# Questions about an antibody Fv against Q39962

The target is the protein with UniProt accession Q39962: DPTDGFTEVPLTEDNFVIQKPYDKPLNDRYSYKNGIRRLWVYENDKPFKVGSPTRPRTEIRIKGHDYSSGVWQFEGQVHVPEGTSGVTVMQVFGAVNKATALQLRVYNGDLKSYKSNSVATDIYNKWLRVNVIHKVGKGEITVFINGQQKLVVNDDGPAEHYFKCGVYAAPDGSSNYMESRWKNIKLYKSDNK

The starting Fv, numbered sequentially along its heavy (HC) and light (LC) chains: VH: QVQLVQSGAEVKKPGASVKVSCKASGYTFTDYYYMAWVRQAPGQGLEWMGLIYPSGGSTWYAQKFQGRVTMTRDTSTSTVYMELSSLRSEDTAVYYCARDTYYWGSFDYWGQGTLVTVSS VL: EIVLTQSPDFQSVTPKEKVTITCQASQSIGDYLLWYQQKPDQSPKLLIKYASESFSGVPSRFSGSGSGTDFTLTINSLEAEDAATYYCQQYDSYPDLTFGGGTKVEIK

Here is the predicted structure of the unmutated complex.
């Protein structure tokens, strides 16, 4: 199991900061009911910050556990409804000279690293368990889907890092409506380097 | 088989610049491998200069070389370049390119080295 | 900056004898230490990663040990072709990499 040898880092609601279109109230793009966090965004929504050239998003930024060393793990279960495409659903933020070290994106029911490496197919309308392990000292990120290792990639150098999940419209185009649902979001740290 | 083939030896005067090339073959150049540059002055040890990520072009330079070194790549020819400016006599060294494995920080394949001599 | 101090600078060793080379880090680097071999007029070759894991194709007479700040490379029975300079390298502070000063091993 990808959590073997890791210790859970407790999270409270204070750790779940929602980045959303700057002109929308929270409940217009986010809900948390019965243990399920629903995050959605439209292609023509405003960016997160006024004046930003970035695409629209509604994402959980996990606050309070930013890291620049060690071995850290994100775990969560994601459900993407059919019709959502061209969207990042999970990311490892922080790299030298660019924003992210990893983006997991959905294109037509396929889950990929950016536009290239496939990690899962036929993902629509079902729950997937996602585990992402970042070994900062080795510059290595490993992705597990439903407990099976699917991808090992290098990060893009040292930075302050954190995990995000939700929906973020991809620069190459997206569906008009984008949604992901997340439950059982957990953070882990290994005592070993 | 993985090969890194570097450009030939160069003789430069103080104040000049040098640009060394490193052509990669035997693997997918834009895959998850970084390329490092490491130099070795005559009779001295190894000194890391920086890294480049060929897929995206991102670079990281050692503090000592910040402002004097530029690393670039050409994905169409699978080649990385290291340019060092404002050369001084202490820059006389063999310059190596080395492939960083996707476990970052270990250099599994090295180029043959390029001797750069800086003399007045 | 993490400084790696190798000892000794130089060894002259009788064939078939054991060679021990040490590398000391200025701060803990866990097991993020590499060993390289460089023969005269050649590029370095990776021998050991993660302080103790042999790289592919490395003869079994080479072994690494240690963690934290104190590391050792051992050649159990020196062969003539092992005459070289050996370097440790840390990658705990990636991408800010540093090398030890080297240990030259000669055949007595």
């Amino acid at each position: 199991d990808p959590t073997d040898g890791f210790t859970e880092v407790p999270l409270t609601e204070d750790n779940f900061v929602i980045q959303k279109p700057y002109d929308k109230p929270l409940n217009d793009r986010y809900s948390y009911k019965n243990g399920i966090r629903r995050l959605w965004v439209y292609e023509n929504d405003k960016p997160f910050k006024v004046g930003s050239p970035t695409r629209p998003r509604t994402e959980i930024r996990i606050k309070g556990h930013d890291y620049s060393s060690g071995v850290w793990q994100f775990e969560g279960q994601v459900h993407v409804p059919e019709g959502t495409s061209g969207v990042t659903v999970m990311q490892v933020f922080g790299a030298v000279n660019k924003a992210t070290a990893l983006q997991l994106r959905v294109y037509n029911g396929d889950l990929k690293s950016y536009k290239s490496n496939s990690v899962a197919t036929d993902i629509y309308n079902k729950w997937l368990r996602v585990n992402v392990i970042h070994k900062v000292g080795k510059g290595e990120i490993t992705v597990f889907i439903n407990g099976q290792q699917k991808l090992v990639v290098n990060d893009d150098g040292p930075a302050e890092h954190y995990f995000k999940c939700g929906v973020y419209a991809a620069p190459d185009g997206s569906s008009n409506y984008m949604e992901s649902r997340w439950k059982n979001i957990k953070l882990y740290k290994s005592d070993n380097k | 088989q993985v090969q890194l083939v570097q450009s030939g030896a160069e003789v430069k005067k103080p104040g000049a610049s040098v640009k060394v090339s490193c052509k990669a073959s035997g693997y997918t150049f834009t895959d998850y491998y970084y390329m490092a540059w490491v130099r070795q002055a005559p009779g001295q040890g190894l000194e890391w200069m920086g890294l480049i990520y060929p897929s995206g072009g991102s670079t990281w330079y050692a503090q000592k070389f910040q402002g004097r070194v530029t690393m670039t790549r050409d994905t169409s020819t699978s080649t990385v370049y290291m340019e060092l400016s404002s050369l001084r006599s202490e820059d006389t060294a063999v310059y190596y390119c080395a492939r960083d494995t996707y476990y970052w920080g270990s250099f599994d394949y090295w180029g043959q080295g390029t001797l750069v001599t800086v003399s007045s | 900056e993490i400084v790696l101090t190798q000892s000794p600078d130089f060894q002259s060793v009788t064939p078939k004898e054991k060679v021990t080379i040490t590398c000391q880090a200025s701060q803990s680097i866990g097991d993020y230490l590499l060993w390289y071999q460089q023969k005269p007029d050649q590029s370095p070759k990776l021998l050991i990663k993660y302080a103790s894991e042999s790289f592919s194709g490395v003869p079994s007479r080479f072994s690494g040990s240690g963690s934290g700040t104190d590391f050792t490379l051992t050649i159990n029975s020196l062969e003539a072709e092992d005459a070289a300079t050996y370097y440790c390298q840390q990658y705990d502070s990636y991408p800010d990499l540093t090398f030890g000063g080297g240990t030259k091993v000669e055949i007595k």

Nothing here is measured; every structure and every effect on binding is a computed prediction.

## CDR-H3 and CDR-L2

Q: The starting design has no reliable pose, so its contacts are unknown. Would HC T101Y+S106W, which puts large aromatics into CDR-H3, hurt its grip?

A: No, predicted binding stays just as poor. The mutant also fails to settle on the target, so these rings alone seem insufficient.

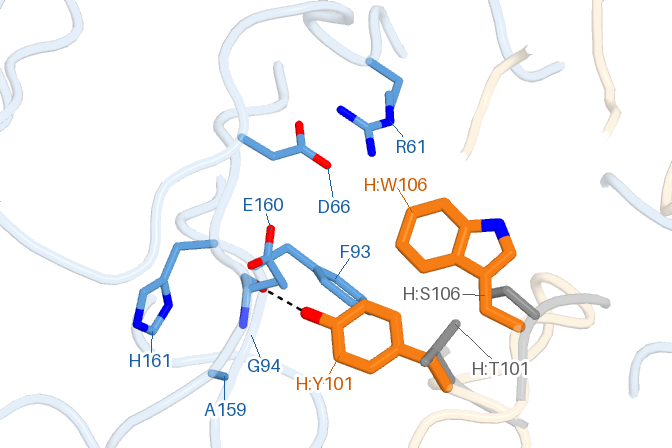
HC T101Y+S106W near target R61, F93 and E160, with the old binder overlaid on the new pose, old side chains gray, new ones orange and target residues blue. Here and below, any dashes link polar atoms that lie close in one sampled model; the text follows the consensus of the predictions, so the two can differ.

Q: True or false: LC S56R, replacing a CDR-L2 serine with no known partner, would cost some binding.

A: False, although the prediction remains equally poor. No dependable pose emerges, and the starting design stays.

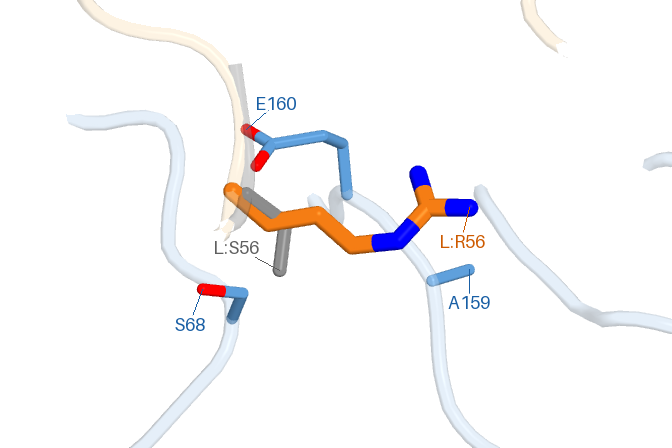
LC S56R, overlaid near target S68, A159 and E160.

Q: Is HC T101Y+Y103D+W104E, which adds one ring and trades two others for acids, a neutral change?

A: Yes, it is predicted to fare as poorly as the start. Its placement is too uncertain to explain why.

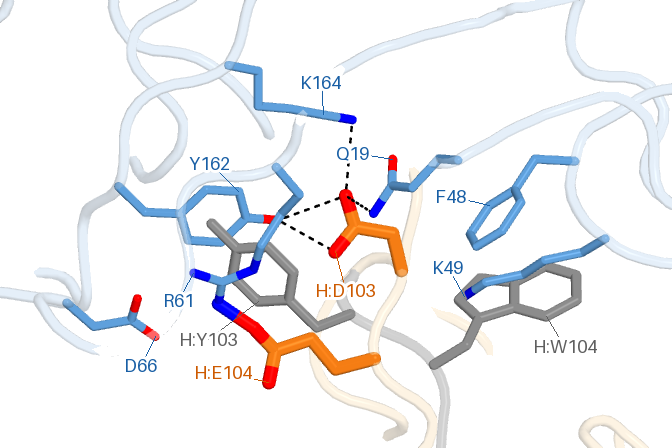
HC Y103D+W104E, overlaid near target K49, R61 and K164.

Q: Would HC T101Y+Y103E+G105W, with a longer acid at 103 and a bulky ring replacing glycine, be a gain or a loss?

A: Neither, by prediction. There is still no trustworthy pose, and the start remains the running best.

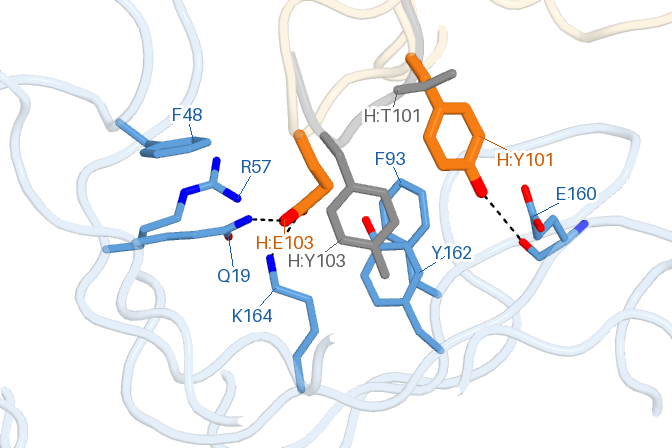
HC T101Y+Y103E, overlaid near target R57, F93 and K164.

Q: Would you expect HC T101Y+Y103D+S106W to loosen the hold?

A: No, the modelled hold tightens, and this becomes the running best. HC Y101 rests against target F93 and A99, while HC W106 grazes target R61. HC D103 meets target F93, hydrogen-bonds to Q19 and Y162, and forms a salt bridge with K164.

Only HC Y103D separates this from the first mutant, suggesting that a short acid suits this polar, basic patch. Context matters, though: it brings no gain in HC T101Y+Y103D+W104E.

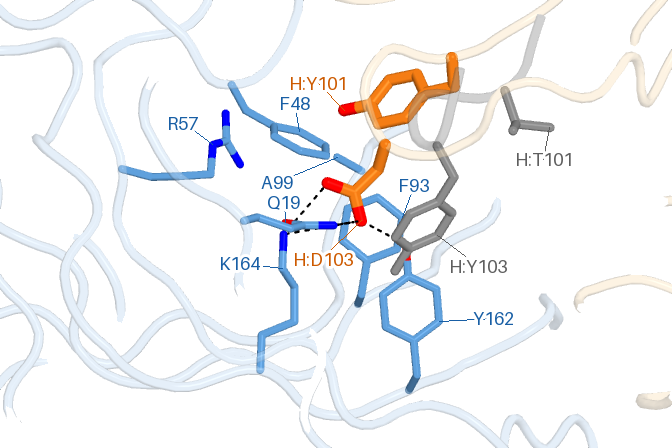
HC T101Y+Y103D, overlaid near target Q19, F93, Y162 and K164.

## CDR-L2, CDR-H1 and CDR-H2

Q: LC Y50 lies against target K63, and LC F55 brushes target E160. Would LC Y50E+F55K hurt the grip?

A: Yes, predicted binding weakens, and the pose becomes unreliable. The new charges look complementary, but they may not repay the loss of aromatic packing.

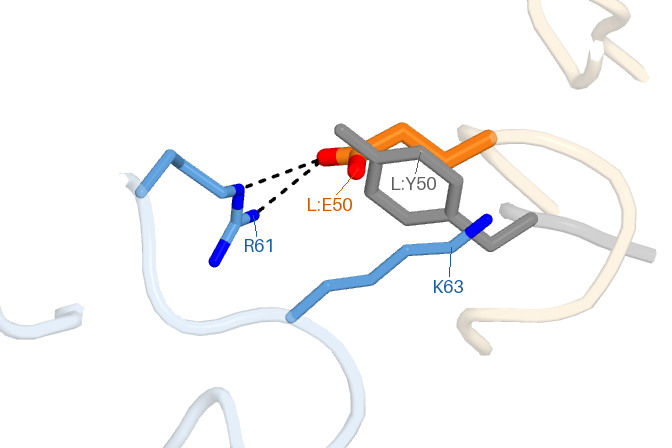
LC Y50E beside target R61 and K63.

Q: HC T28 skims target N97, HC W60 contacts target G51, and LC Y50 meets target K63. True or false: HC T28Y+W60T with LC Y50Q would cost binding.

A: True, the prediction worsens, and no dependable pose remains. Both mutants lacking LC Y50 suffer, which hints that its ring matters, but neither isolates it.

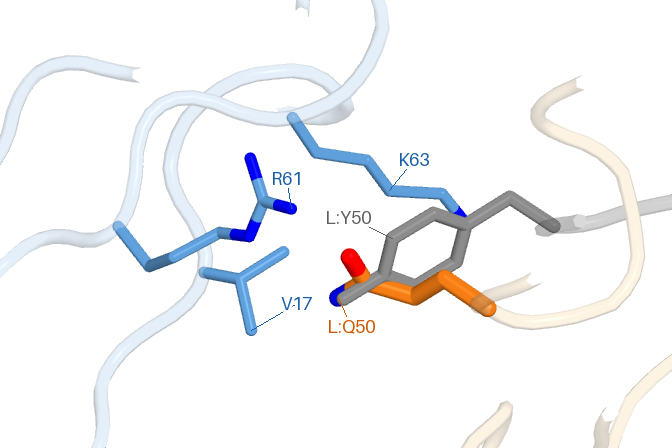
LC Y50Q beside target V17, R61 and K63.

## The middle and base of CDR-H3

Q: HC W104 makes a backbone hydrogen bond to target K49, while HC D100 and Y109 have no lasting target contact. Is HC D100G+W104E+Y109L neutral?

A: No, the predicted benefit is large, and all three mutations carry forward. HC E104 forms a salt bridge with target R61 and a hydrogen bond with Y162. HC G100 and L109 still find no partner. Elsewhere, HC Y53 gains packing against target G51 and S52, and HC Y102 against target P53.

Charge pairing plausibly helps, and glycine may let the loop reseat, but the credit cannot be divided.

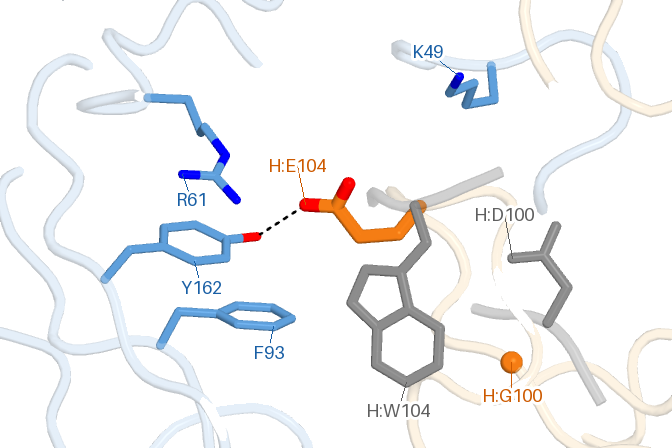
HC D100G+W104E with target K49, R61, F93 and Y162.

Q: HC E104 now engages target R61 and Y162, while HC G105 has no steady partner. Would HC E104D+G105Y be a gain or a loss?

A: Neither; computed binding is about the same, and the running best stands. HC D104 gives up both contacts for a backbone hydrogen bond to target K49, against which HC Y105 also leans. CDR-H2 gains contacts at target G51 and P53, while HC T28 loses its hydrogen bonds to target N97. These exchanges may cancel.

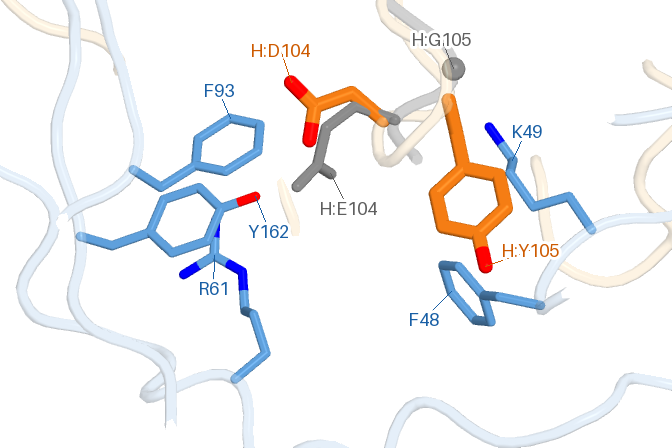
HC E104D+G105Y with target K49, R61 and Y162.

## CDR-H1 and the light-chain loops

Q: HC Y33 lies along target K98 and hydrogen-bonds to its backbone. LC S56 hydrogen-bonds to target S68 and E160. Would you expect HC Y33W with LC S56R to loosen the hold?

A: No, the modelled hold is about unchanged, and the pair is not kept. HC W33 covers target K98 and A99. LC R56 lies across target S68, A159 and E160, keeping the backbone bond to E160. Broader packing seems to offset the lost side-chain hydrogen bonds.

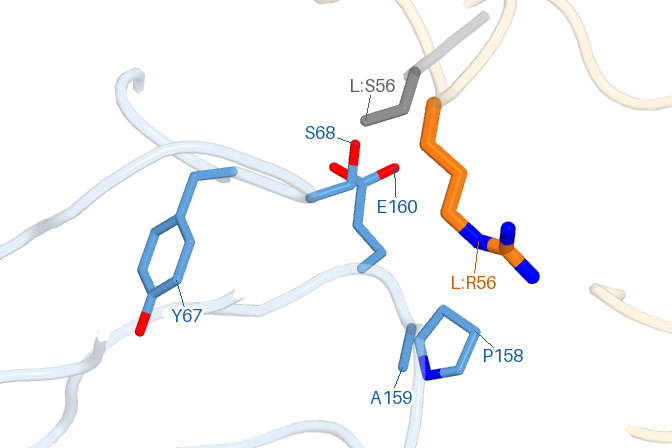
LC S56R beside target S68, A159 and E160.

Q: HC Y33 and LC S56 start with those same contacts, and HC L109 and LC S93 have no stable ones. Would HC Y33W+L109Y with LC S56R+S93Y hurt the grip?

A: No, predicted binding improves, giving a new running best. HC W33 spans target N97, K98 and A99 and hydrogen-bonds to the N97 backbone. LC R56 meets target S68 and E160. HC R99 gains a hydrogen bond to the backbone of target V96, though HC Y32 and Y53 lose some packing.

The difference from the previous mutant is the restored HC Y109 and the new LC Y93. Neither steadily touches the target, so one or both may act indirectly, perhaps by positioning the loops.

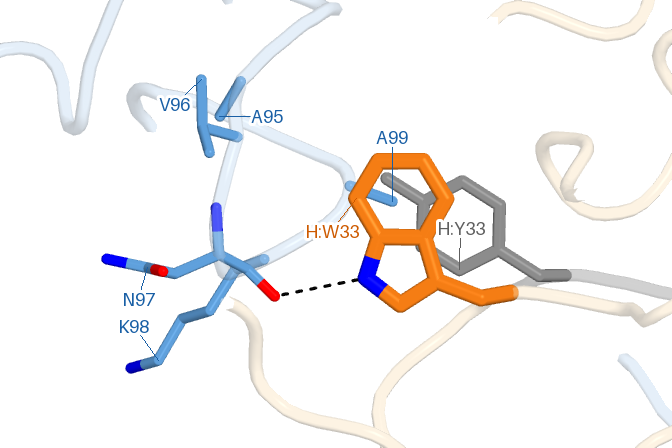
HC Y33W beside target N97, K98 and A99.

## The flanks of CDR-H3, and CDR-H1

Q: HC F107 makes no persistent target contact. True or false: HC F107M would cost binding.

A: True, though the predicted loss is slight. Methionine finds no partner either, but hydrogen bonds vanish between HC D31 and target A99 and between LC Y50 and target R61. The ring may brace the binding site from within.

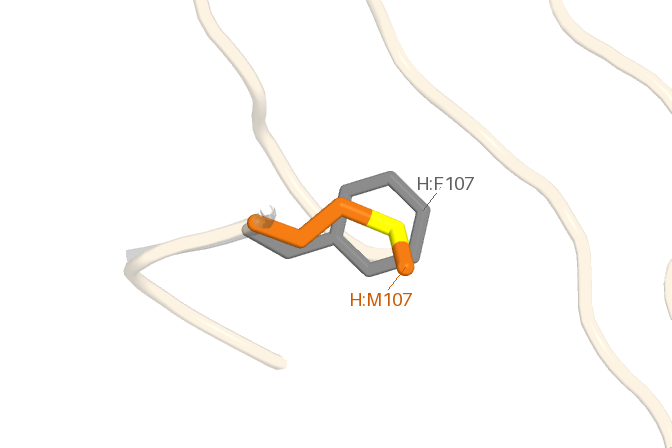
HC F107M, with no target residue near enough to draw.

Q: HC R99 hydrogen-bonds to the backbone of target V96. Is HC R99F neutral?

A: No, it is predicted to be highly detrimental. HC F99 has no steady target contact, and HC D31 lets go of target K98 and A99, although HC Y27 and Y32 find new partners. Phenylalanine's side chain cannot donate a hydrogen bond, which probably unsettles the fit around this target loop.

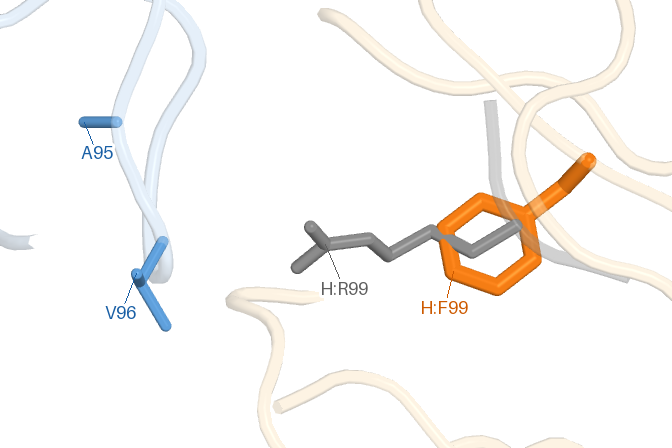
HC R99F beside target A95 and V96.

Q: HC W33 covers target N97 through A99 and bonds to the N97 backbone. Would HC W33Q be a gain or a loss?

A: A predicted loss. Glutamine only grazes target V96 and K98, and HC D31 and R99 lose their bonds to the target backbone, despite some packing regained elsewhere. Since tyrosine and tryptophan both serve here, a broad aromatic face is probably what counts.

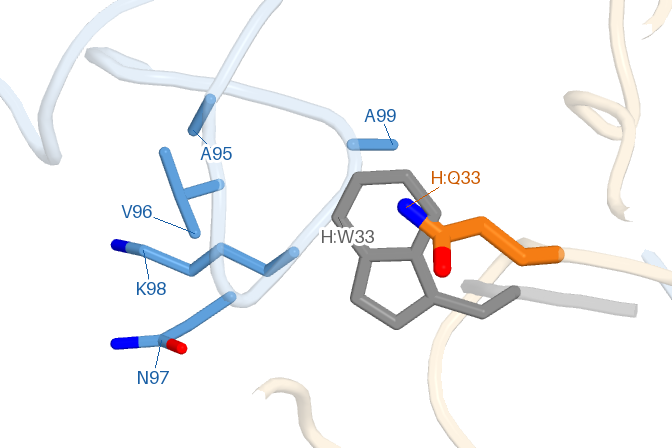
HC W33Q beside target V96, N97, K98 and A99.

## The whole interface

The best design overall carries HC Y33W+D100G+T101Y+Y103D+W104E+S106W and LC S56R+S93Y. Its interface is confidently modelled, and it is predicted to bind far better than the start.

Its sequence: VH: QVQLVQSGAEVKKPGASVKVSCKASGYTFTDYWYMAWVRQAPGQGLEWMGLIYPSGGSTWYAQKFQGRVTMTRDTSTSTVYMELSSLRSEDTAVYYCARGYYDEGWFDYWGQGTLVTVSS VL: EIVLTQSPDFQSVTPKEKVTITCQASQSIGDYLLWYQQKPDQSPKLLIKYASESFRGVPSRFSGSGSGTDFTLTINSLEAEDAATYYCQQYDYYPDLTFGGGTKVEIK

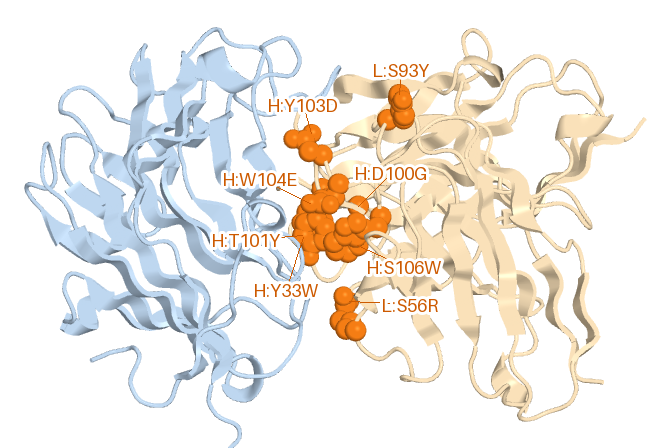
The final complex, with the target pale blue, the binder pale orange and side chains that differ from the start as orange spheres.

The predictions favor a CDR-H3 that mixes aromatics with acids. HC Y101 covers target F93, and HC Y102 meets target P53. HC D103, in the final pose, pairs with target R57 and hydrogen-bonds to S52 and T54, while HC E104 bonds to target Y162.

The target loop from V96 to A99 appears to want an aromatic at HC 33 and hydrogen bonds to its backbone, notably from HC R99. On the light chain, the favored design keeps LC Y50 against target R61 and K63, with LC D31 pairing with target K63 and LC K49 with target D66 and E160. LC 56 seems to accept serine or arginine.

The predictions argue against phenylalanine at HC 99, glutamine at HC 33 and, less certainly, trading CDR-L2 rings for polar or charged side chains. They also mildly favor keeping HC F107, a reminder that a residue can matter without touching the target.